Target, pyridoxal phosphate homeostasis protein from Alphaproteobacteria: MSYSISQNLSNIQQRITDACLQNARSPQEVNLVAVSKFHPQAAVEAALKAGQRLFGENRVQEATAKFPALKEAYPDLQLHIIGGLQTNKAVEACRIANMIETLDRPSLADALEKASQKIGRLPDLLIQVNTGNEPQKYGIPKEEAEFFIESSLNRFGKKIRGLMCIPPEEENPIPHFHYLKSLAKKNNLPVISMGMSADFELAIQEGATLVRVGSAIFGNRPAS

Starting design, a minibinder of 83 residues: SSEDDANDSPKDKRMRRRSRVIRQKAKELAAKEGLSKKIMTSLIQVALNPKSYDFLKSKLSKKDFKIFKEALPKLLAEVEAAL

The predicted pose of the binder on its target:
Amino acid sequence: MSYSISQNLSNIQQRITDACLQNARSPQEVNLVAVSKFHPQAAVEAALKAGQRLFGENRVQEATAKFPALKEAYPDLQLHIIGGLQTNKAVEACRIANMIETLDRPSLADALEKASQKIGRLPDLLIQVNTGNEPQKYGIPKEEAEFFIESSLNRFGKKIRGLMCIPPEEENPIPHFHYLKSLAKKNNLPVISMGMSADFELAIQEGATLVRVGSAIFGNRPAS
Amino acid sequence: SSEDDANDSPKDKRMRRRSRVIRQKAKELAAKEGLSKKIMTSLIQVALNPKSYDFLKSKLSKKDFKIFKEALPKLLAEVEAAL
């Protein structure tokens, strides 16, 4: 792991470009979310200096510690919340995020609506679908997904931009990616967030528009 | 992260338990009374969020809505008894 963040970003971006072209897609259809959880602000700044503008964080508190000064320095910085969001963090998430990828339940939808009324701002939203139907995981169950999409479109309108999934680690991801794409297409949703370090080329093949990559960019997590 | 998942707020923890009970009891009621998947899902959504009631009324046929209306109080009673 002696490669720089700049070299790692270049390598990942080349792999994205190649996967797009191999599937007759424009490379502009797919955006890289650089997953910066557990990495210090200095690592995010190194990625910014290398030209990366889109980042993902799991935890609102970590994002709030790392990103406000960087957003001032780089006004085009885009931040996604990509981890499960507690209802009591909705206000701060709405304040700092450009997109929340993890809307998955009515109580969170209520909290986000209330937060947006309080601060006058709502980020774009993706609905996270539990494509593996794993009861202890985040994401709306598959059998409830169409209703939740419809009710969320009714509540938030054009702020609902698409869908997200994190398939079970031990399963073949292709059926999960295919399902998510089919669901997004049925509901005319343009953003499809799926695919991570191990499988983003397959996700691109299946129609992903956002891929989420962490350690392949930033290296191993720092010892704390 | 897994640590955030394990240490949900007390409110979020209670809501997740309630959600699991609602889904389980709706499946049981649907099996017992032969309710369609559409009716079962409708019951779950209103039990999770009562504000969904009017949206659901506009989405269901008149026949399905009548079945849903008769089943909803039964579900809510089973959920409260299990909590």
């Amino acid at each position: 792991m002696s490669y720089s963040i700049s070299q790692n970003l270049s390598n990942i971006q080349q792999r994205i470009t190649d996967a797009c072209l191999q599937n007759a897609r424009s490379p502009q259809e797919v955006n890289l979310v650089a997953v910066s959880k557990f990495h210090p602000q200095a690592a995010v700044e190194a990625a910014l200096k290398a030209g990366q503008r889109l980042f993902g964080e799991n935890r609102v508190q970590e994002a709030t510690a790392k990103f406000p000064a960087l957003k001032e320095a780089y006004p085009d910085l885009q931040l996604h919340i990509i981890g499960g969001l507690q209802t009591n963090k909705a206000v701060e998430a709405c304040r700092i995020a450009n997109m929340i990828e993890t809307l998955d339940r009515p109580s969170l939808a209520d909290a986000l609506e209330k937060a947006s009324q309080k601060i006058g701002r709502l980020p774009d939203l993706l609905i996270q679908v539990n494509t593996g139907n794993e009861p202890q995981k985040y994401g709306i169950p598959k059998e409830e997904a169409e209703f939740f999409i419809e009710s969320s479109l009714n509540r938030f309108g054009k702020k609902i931009r698409g869908l997200m999934c994190i398939p079970p680690e031990e399963e073949n991801p292709i059926p999960h990616f295919h399902y998510l794409k089919s669901l997004a297409k049925k509901n005319n949703l343009p953003v499809i967030s799926m695919g991570m370090s191990a499988d983003f080329e397959l996700a691109i093949q299946e129609g992903a528009t956002l891929v989420r990559v962490g350690s392949a960019i930033f290296g191993n997590r720092p010892a704390s | 992260s897994s640590e955030d998942d394990a240490n949900d707020s007390p409110k979020d923890k209670r809501m997740r338990r309630r959600s699991r009970v609602i889904r389980q009891k709706a499946k049981e009621l649907a099996a017992k009374e032969g309710l369609s998947k559409k009716i079962m899902t409708s019951l779950i959504q209103v039990a999770l969020n009562p504000k969904s009631y009017d949206f659901l009324k506009s989405k269901l046929s008149k026949k399905d809505f009548k079945i849903f209306k008769e089943a909803l109080p039964k579900l809510l009673a089973e959920v409260e008894a299990a909590l």

The site on the target has two neighbouring parts. One is largely polar and includes Q86, T87, R105, Q136 and Y138. The other is mostly helical, with the nonpolar P106, I140, P141, F147 and F148 among charged and polar residues such as D110, E144, E150, S151 and R155.

All structures and binding effects described here are computed, and none is measured. Each variant is built on and compared with the reference, meaning the best design so far, and substitutions always refer to the binder. The first reference is the starting design, which has no reliably predicted position on the target.

## Variant 1: F55R

F55R replaces an aromatic ring in the binder's fourth helix with a long, positively charged side chain. Without a reliable starting pose, F55 has no assignable contacts. The predicted effect on binding, relative to the reference, is to reduce it. The variant cannot be placed with confidence either, so contacts do not explain the result, though losing a hydrophobic surface is one possible cause. F55 stays.

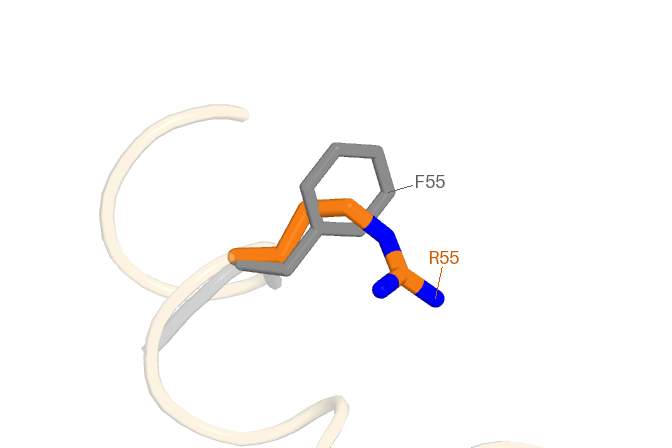
F55R, with the old binder laid onto the new pose and no target residue near enough to draw; close-ups show the old side chain in gray, the new one in orange and target residues in blue. Only one of the repeated predictions is pictured each time, with dashes for its possible hydrogen bonds; the text counts only contacts that most of the models share.

## Variant 2: F55T

F55T puts a small, uncharged, polar side chain in place of the same ring. If you make this substitution, predicted binding to the target goes down. Again there is no dependable pose to inspect. Arginine and threonine differ in size and charge, so their shared outcome suggests that both lack something phenylalanine supplies, perhaps its broad nonpolar face. The starting design remains the reference.

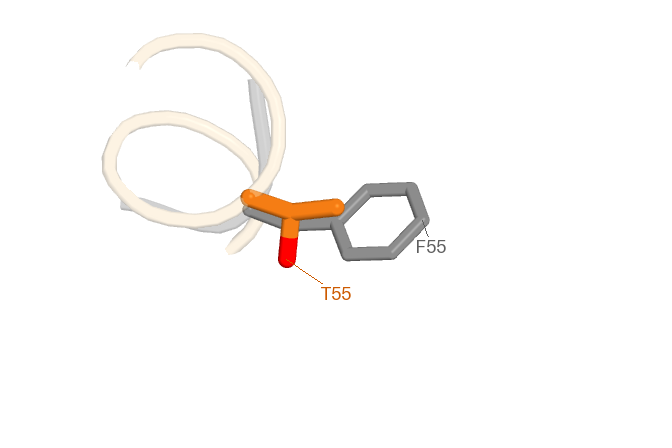
F55T, with the old binder laid onto the new pose and no target residue near enough to draw.

## Variant 3: N49S/K51L

N49S shortens a polar residue in the loop before the binder's fourth helix, and K51L exchanges a charge for a hydrophobic side chain within that helix. Neither old residue has contacts that can be assigned. Modelled binding of the target improves after N49S/K51L.

The binder now has a well-defined pose. Its S49 rests against target P106 and hydrogen bonds to target D110, while its L51 only grazes target D110 and R155. A short hydroxyl side chain may fit well between the proline and the carboxylate, and removing lysine may ease repulsion from the target's R155. The two effects cannot be separated here. Both substitutions pass into the new reference.

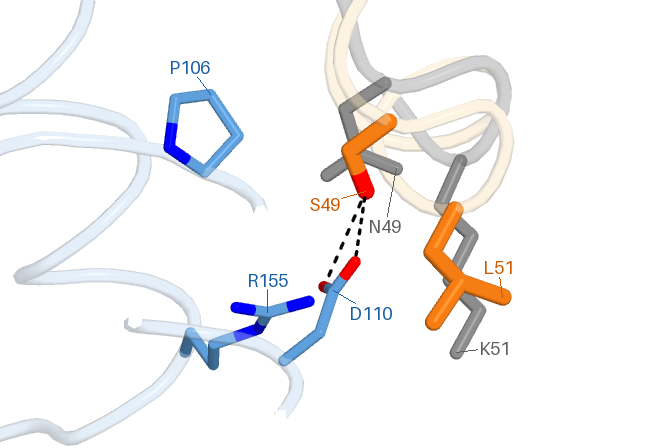
N49S/K51L, with target P106, D110 and R155.

## Variant 4: S52L

S52L adds hydrophobic bulk to the binder's fourth helix, where S52 makes no consistent contact with the target. Benchmarked against the reference, this variant ranks far lower for predicted binding. Its placement becomes uncertain, leaving no contacts to read for the leucine. One possibility is that the larger side chain cannot be accommodated among the binder residues that surround it in this reference. The substitution is not carried forward.

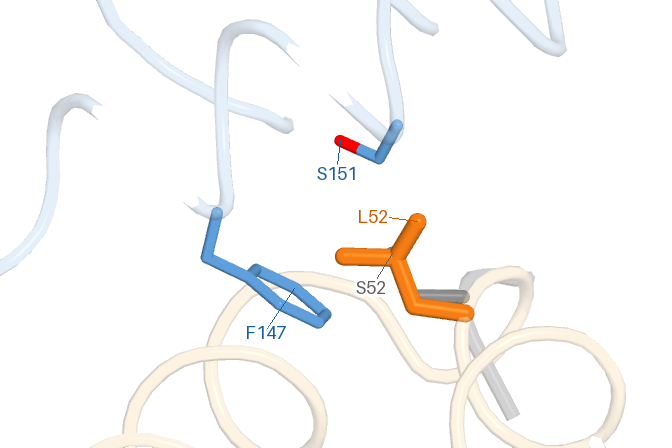
S52L, with target F147 and S151.

## Variant 5: K59H

K59H changes a lysine in the binder's fourth helix that forms a salt bridge with target E150. In this mutant, computed target binding is roughly preserved. The histidine hydrogen bonds to the same glutamate, so one polar interaction seems to stand in for another. With no clear gain, the reference keeps K59.

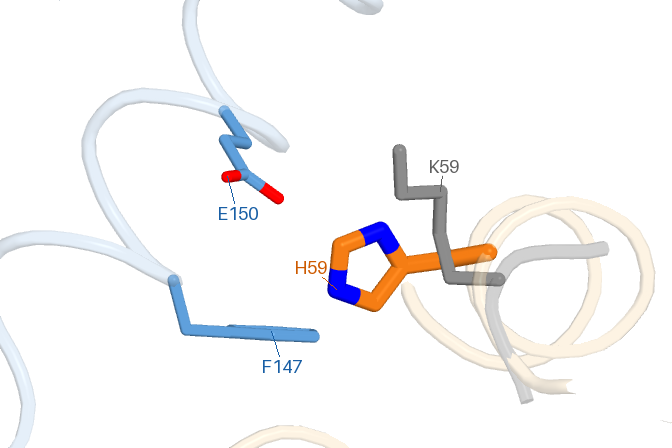
K59H, with target F147 and E150.

## Variant 6: R23M/L51S

R23M removes an arginine in the binder's second helix that lies against target P141 and E144 and forms a salt bridge with the latter. L51S replaces the leucine that lightly touches target D110 and R155. The R23M/L51S variant is predicted to bind less strongly.

No reliable pose remains. Methionine can mimic the aliphatic stem of arginine but cannot pair with a carboxylate, which makes the lost salt bridge a plausible cause. The smaller, more polar serine could also contribute, and neither substitution is tested alone. Both are dropped.

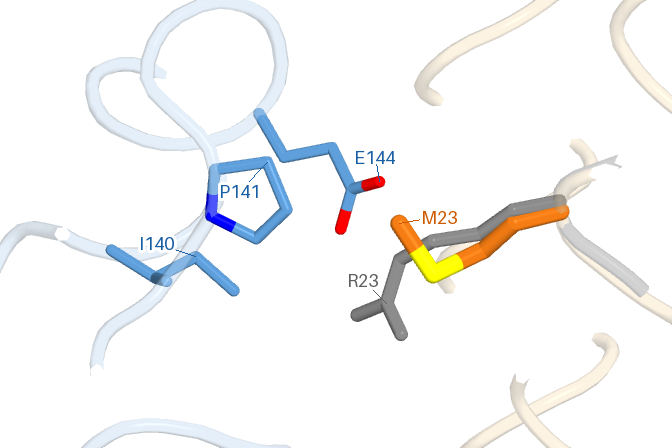
R23M, with the variant laid onto the earlier design's pose beside target I140, P141 and E144.

## Variant 7: S49R

S49R replaces the binder's loop serine, which contacts target P106 and hydrogen bonds to target D110. What this does to binding in the prediction is reduce it relative to the reference. The binder no longer settles convincingly on the site. Although arginine could in principle pair with an aspartate, it is probably too long for a place where serine already reaches that partner. S49 is retained.

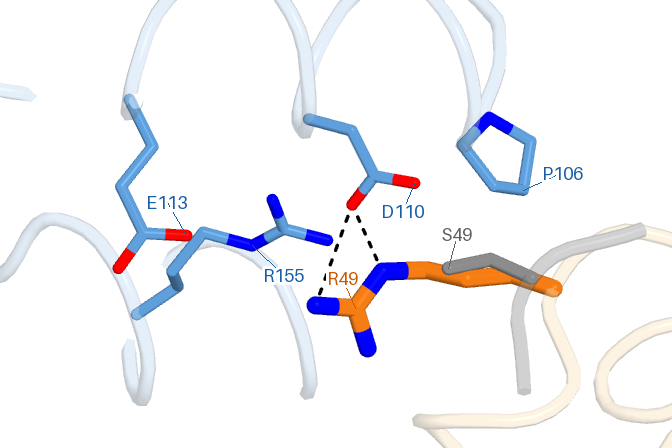
S49R, with target P106, D110, E113 and R155.

## Variant 8: D12E

D12E lengthens an acidic side chain in the binder's second helix by one methylene. The aspartate sits against target Q86 and hydrogen bonds to target T87. If you make D12E, binding is expected to go up.

The glutamate keeps the contact with target Q86 and forms a salt bridge with target R105. Elsewhere, binder D8 gains a hydrogen bond to target Y138. Since the charge is unchanged, the likely benefit is reach, with the longer side chain bringing its carboxylate to the arginine. E12 joins the reference.

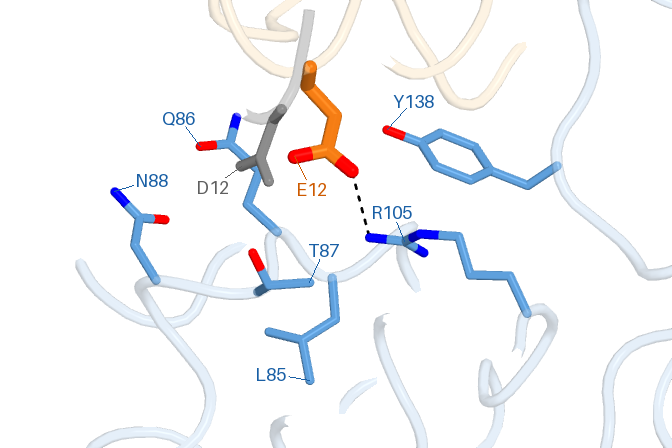
D12E, with target residues including Q86, T87, R105 and Y138.

## Variant 9: D8M

D8M replaces the binder's loop aspartate, which hydrogen bonds to target Y138, with a flexible nonpolar residue. Predicted binding of the target improves after this substitution.

The methionine lies against target Q86. The hydrogen bond is gone, and binder D4 also loses its contact with target Y138. Packing along the glutamine may be worth more than a polar bond that has to compete with water. M8 is carried forward.

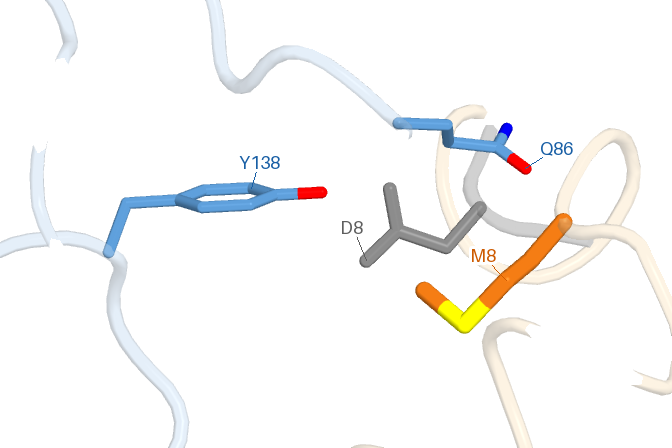
D8M, with target Q86 and Y138.

## Variant 10: Q45M

Q45M exchanges an amide for a nonpolar side chain of similar length in the binder's third helix, where Q45 leans on target F147. Set against the reference, the variant ranks higher for modelled binding.

The methionine contacts target P106 and E144 as well as F147, and its flexible thioether chain probably suits the proline and phenyl rings better than an amide does. The gain comes despite the loss of a salt bridge from binder K27 to target E143 and of packing between binder I44 and target E144. This variant becomes the reference.

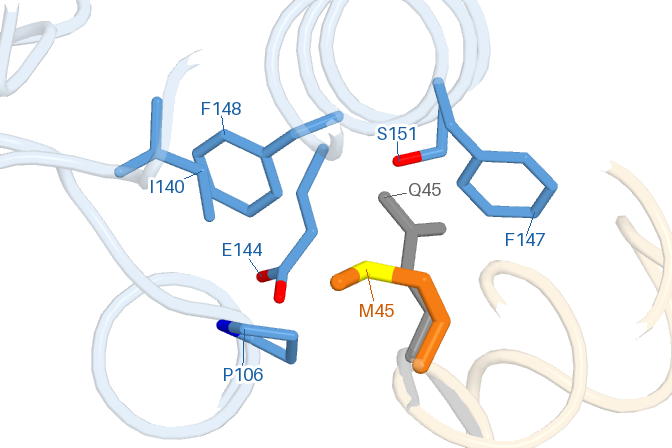
Q45M, with target residues including P106, E144 and F147.

## Variant 11: L48Q/L56A

L48Q/L56A removes two binder leucines: L48 in the third helix, which touches target P106, and L56 in the fourth, which packs against target F147. In the double mutant, predicted target binding is enhanced.

The glutamine still rests on target P106, whereas the alanine only brushes target F147. Neither gains a partner, so the contacts offer no clear explanation. Less crowding around the target's nonpolar patch is possible, but the credit cannot be assigned to either substitution. Both are kept.

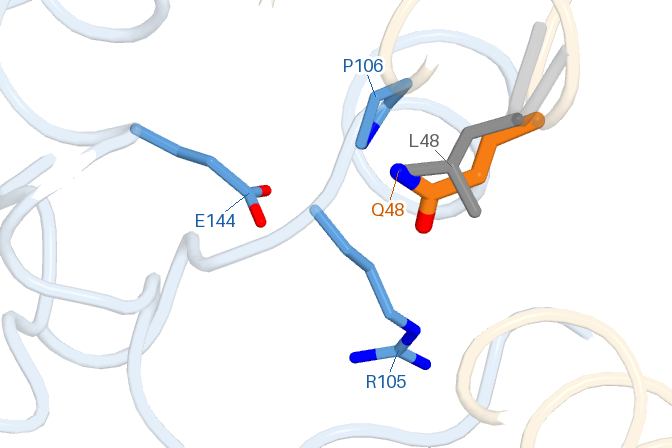
L48Q, with target R105, P106 and E144.

## Variant 12: E3D

E3D shortens an acidic residue in the binder's first helix that has only glancing contact with target F38 and R59. The variant is predicted to bind about as strongly as the reference. The aspartate just reaches target R59, and binder N7 stops packing against that arginine. These peripheral contacts appear to contribute little. The reference keeps E3.

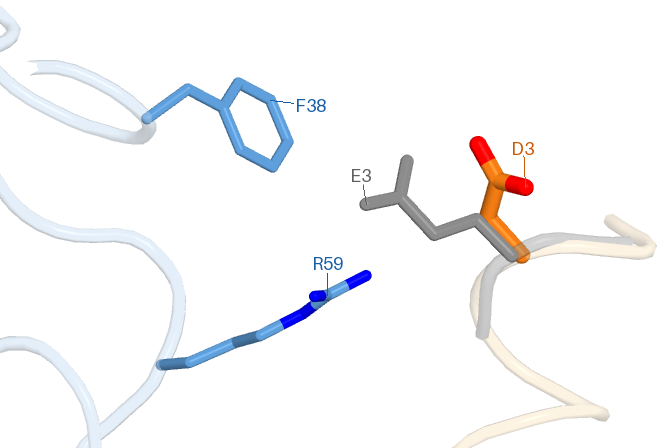
E3D, with target F38 and R59.

## Variant 13: E12S/Q48Y

E12S removes a binder glutamate that, in the current reference, lies against target Q86, hydrogen bonds to both the backbone and side chain of target T87, and pairs with target R105. Q48Y puts an aromatic ring where the binder's glutamine meets target P106. The computed effect of E12S/Q48Y is to reduce binding greatly.

The variant has no trustworthy pose. Serine lacks both the charge and the reach for the glutamate's network, which fits the earlier preference for glutamate over aspartate. Tyrosine may also be too bulky for its place, so the loss cannot be pinned on one substitution. Neither is kept.

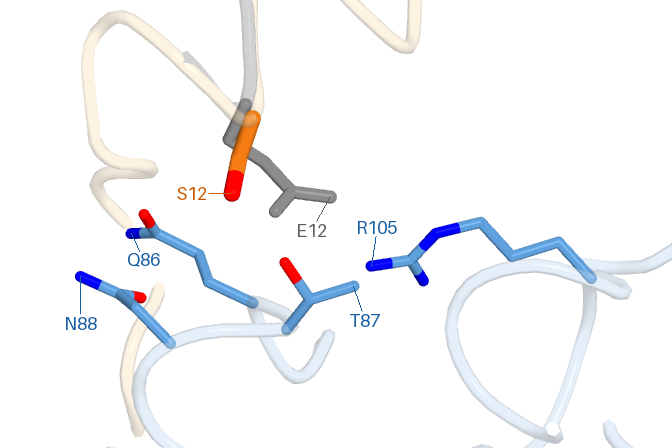
E12S, with the variant laid onto the earlier design's pose beside target Q86, T87, N88 and R105.

## Variant 14: M45W

M45W enlarges the methionine in the binder's third helix, which now packs against target P106 and F147. If you make this substitution, predicted binding goes down sharply.

The tryptophan keeps both partners and also reaches target F148 and S151, while binder N7 loses contact with target R59. Touching more residues need not mean a better fit: the rigid indole may strain an interface to which methionine can mould itself. M45 stays.

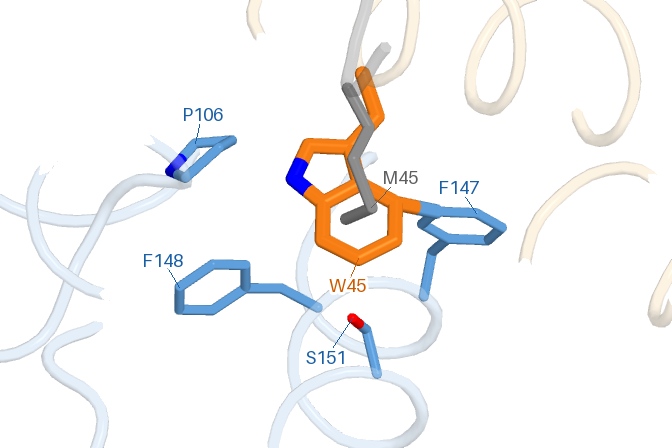
M45W, with target P106, F147, F148 and S151.

## Variant 15: I44Y

I44Y changes an isoleucine in the binder's third helix that makes only slight contact with target E144. Modelled binding of the target deteriorates markedly after I44Y.

The tyrosine packs against target E144 and hydrogen bonds to it, so the contacts alone do not account for the drop. The ring might crowd its own neighbours or disturb the surroundings of a glutamate that other binder residues also use. I44 is retained.

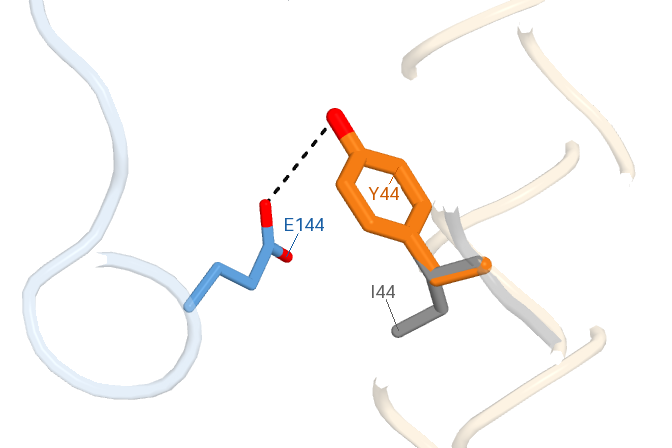
I44Y, with target E144.

## Variant 16: T41E

T41E introduces a negative charge into the binder's third helix, where T41 sits against target E144. Compared with the reference, the variant ranks far lower for predicted binding, and it cannot be placed reliably on the target. Charge repulsion is the likely reason, since the new carboxylate would lie near the target's E143 and E144, although added length may also matter. T41 stays.

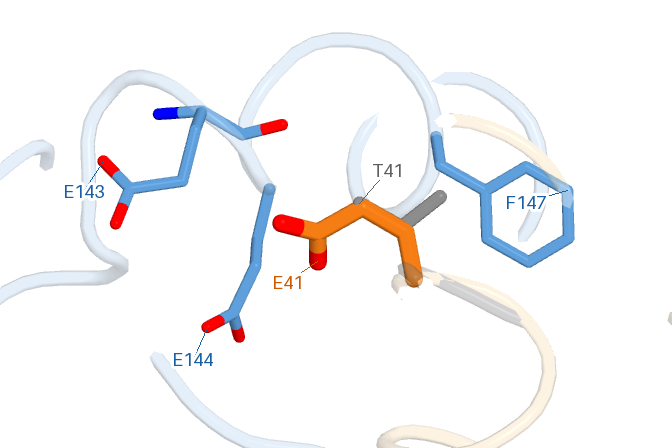
T41E, with the variant laid onto the earlier design's pose beside target E143, E144 and F147.

## Variant 17: S52L

S52L is made on a reference that has acquired D8M, D12E, Q45M, L48Q and L56A since variant 4. Here binder S52 lightly touches target P106. In this mutant, predicted target binding is enhanced.

The leucine packs against target P106, a good match for a nonpolar side chain, while binder N7 loses its contact with target R59. The same substitution ranks far lower in variant 4, so its value depends on the rest of the binder. Binder positions 52 and 56 are about one helical turn apart, and L56A may have made room for the leucine, but no variant separates this from the other intervening changes. L52 is kept.

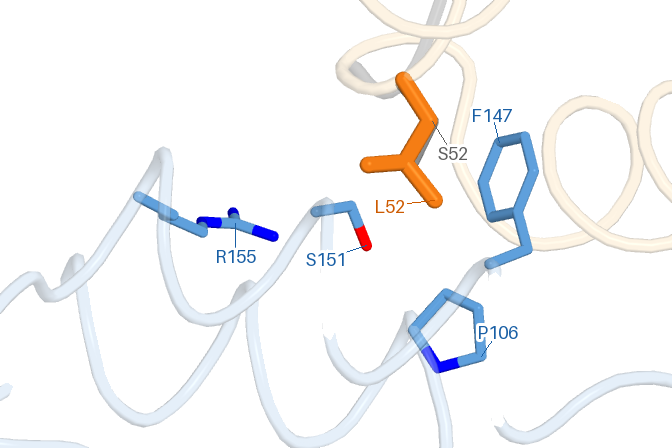
S52L, with target P106, F147, S151 and R155.

## The best design and what the target favors

Variant 17 is the best overall and carries D8M/D12E/Q45M/L48Q/N49S/K51L/S52L/L56A. It ranks far above the starting design for predicted binding, and its interface is modelled with confidence.

Final sequence: SSEDDANMSPKEKRMRRRSRVIRQKAKELAAKEGLSKKIMTSLIMVAQSPLLYDFAKSKLSKKDFKIFKEALPKLLAEVEAAL

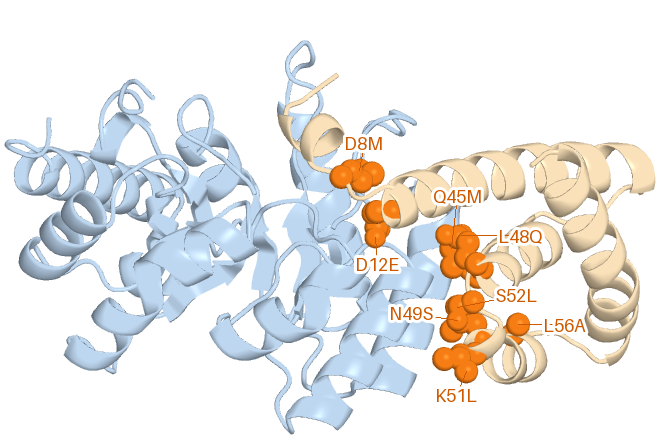
The whole final complex, with the target in pale blue, the binder in pale orange and the side chains that differ from the start as orange spheres.

The predictions favor well-fitted nonpolar cover for the target's P106 and F147. Flexible methionine suits binder position 45, where it finally contacts target P106, I140, E144, F147 and F148. Phenylalanine is preferred to arginine or threonine at binder position 55, lying against target F147, E150, S151 and N154. Binder Q48 and L52 meet the proline, and binder T41 and A56 meet target F147. Leucine at 52 is favored only in the later background, which includes the small A56.

On the polar side, the predictions favor glutamate at binder position 12, long enough to join target T87 and R105, and methionine at 8 against target Q86. Around the nonpolar patch, the favored design has a small hydrogen-bonding residue at 49 and leucine at 51 by target D110, and arginine at 23 paired with target E144, though the evidence for 23 and 51 comes only from double substitutions. Either lysine or histidine at binder position 59 serves target E150.

The predictions argue against large aromatic rings at binder positions 44 and 45, even when they add contacts, and against arginine at 49 or an acidic residue at 41, which faces the target's own glutamates.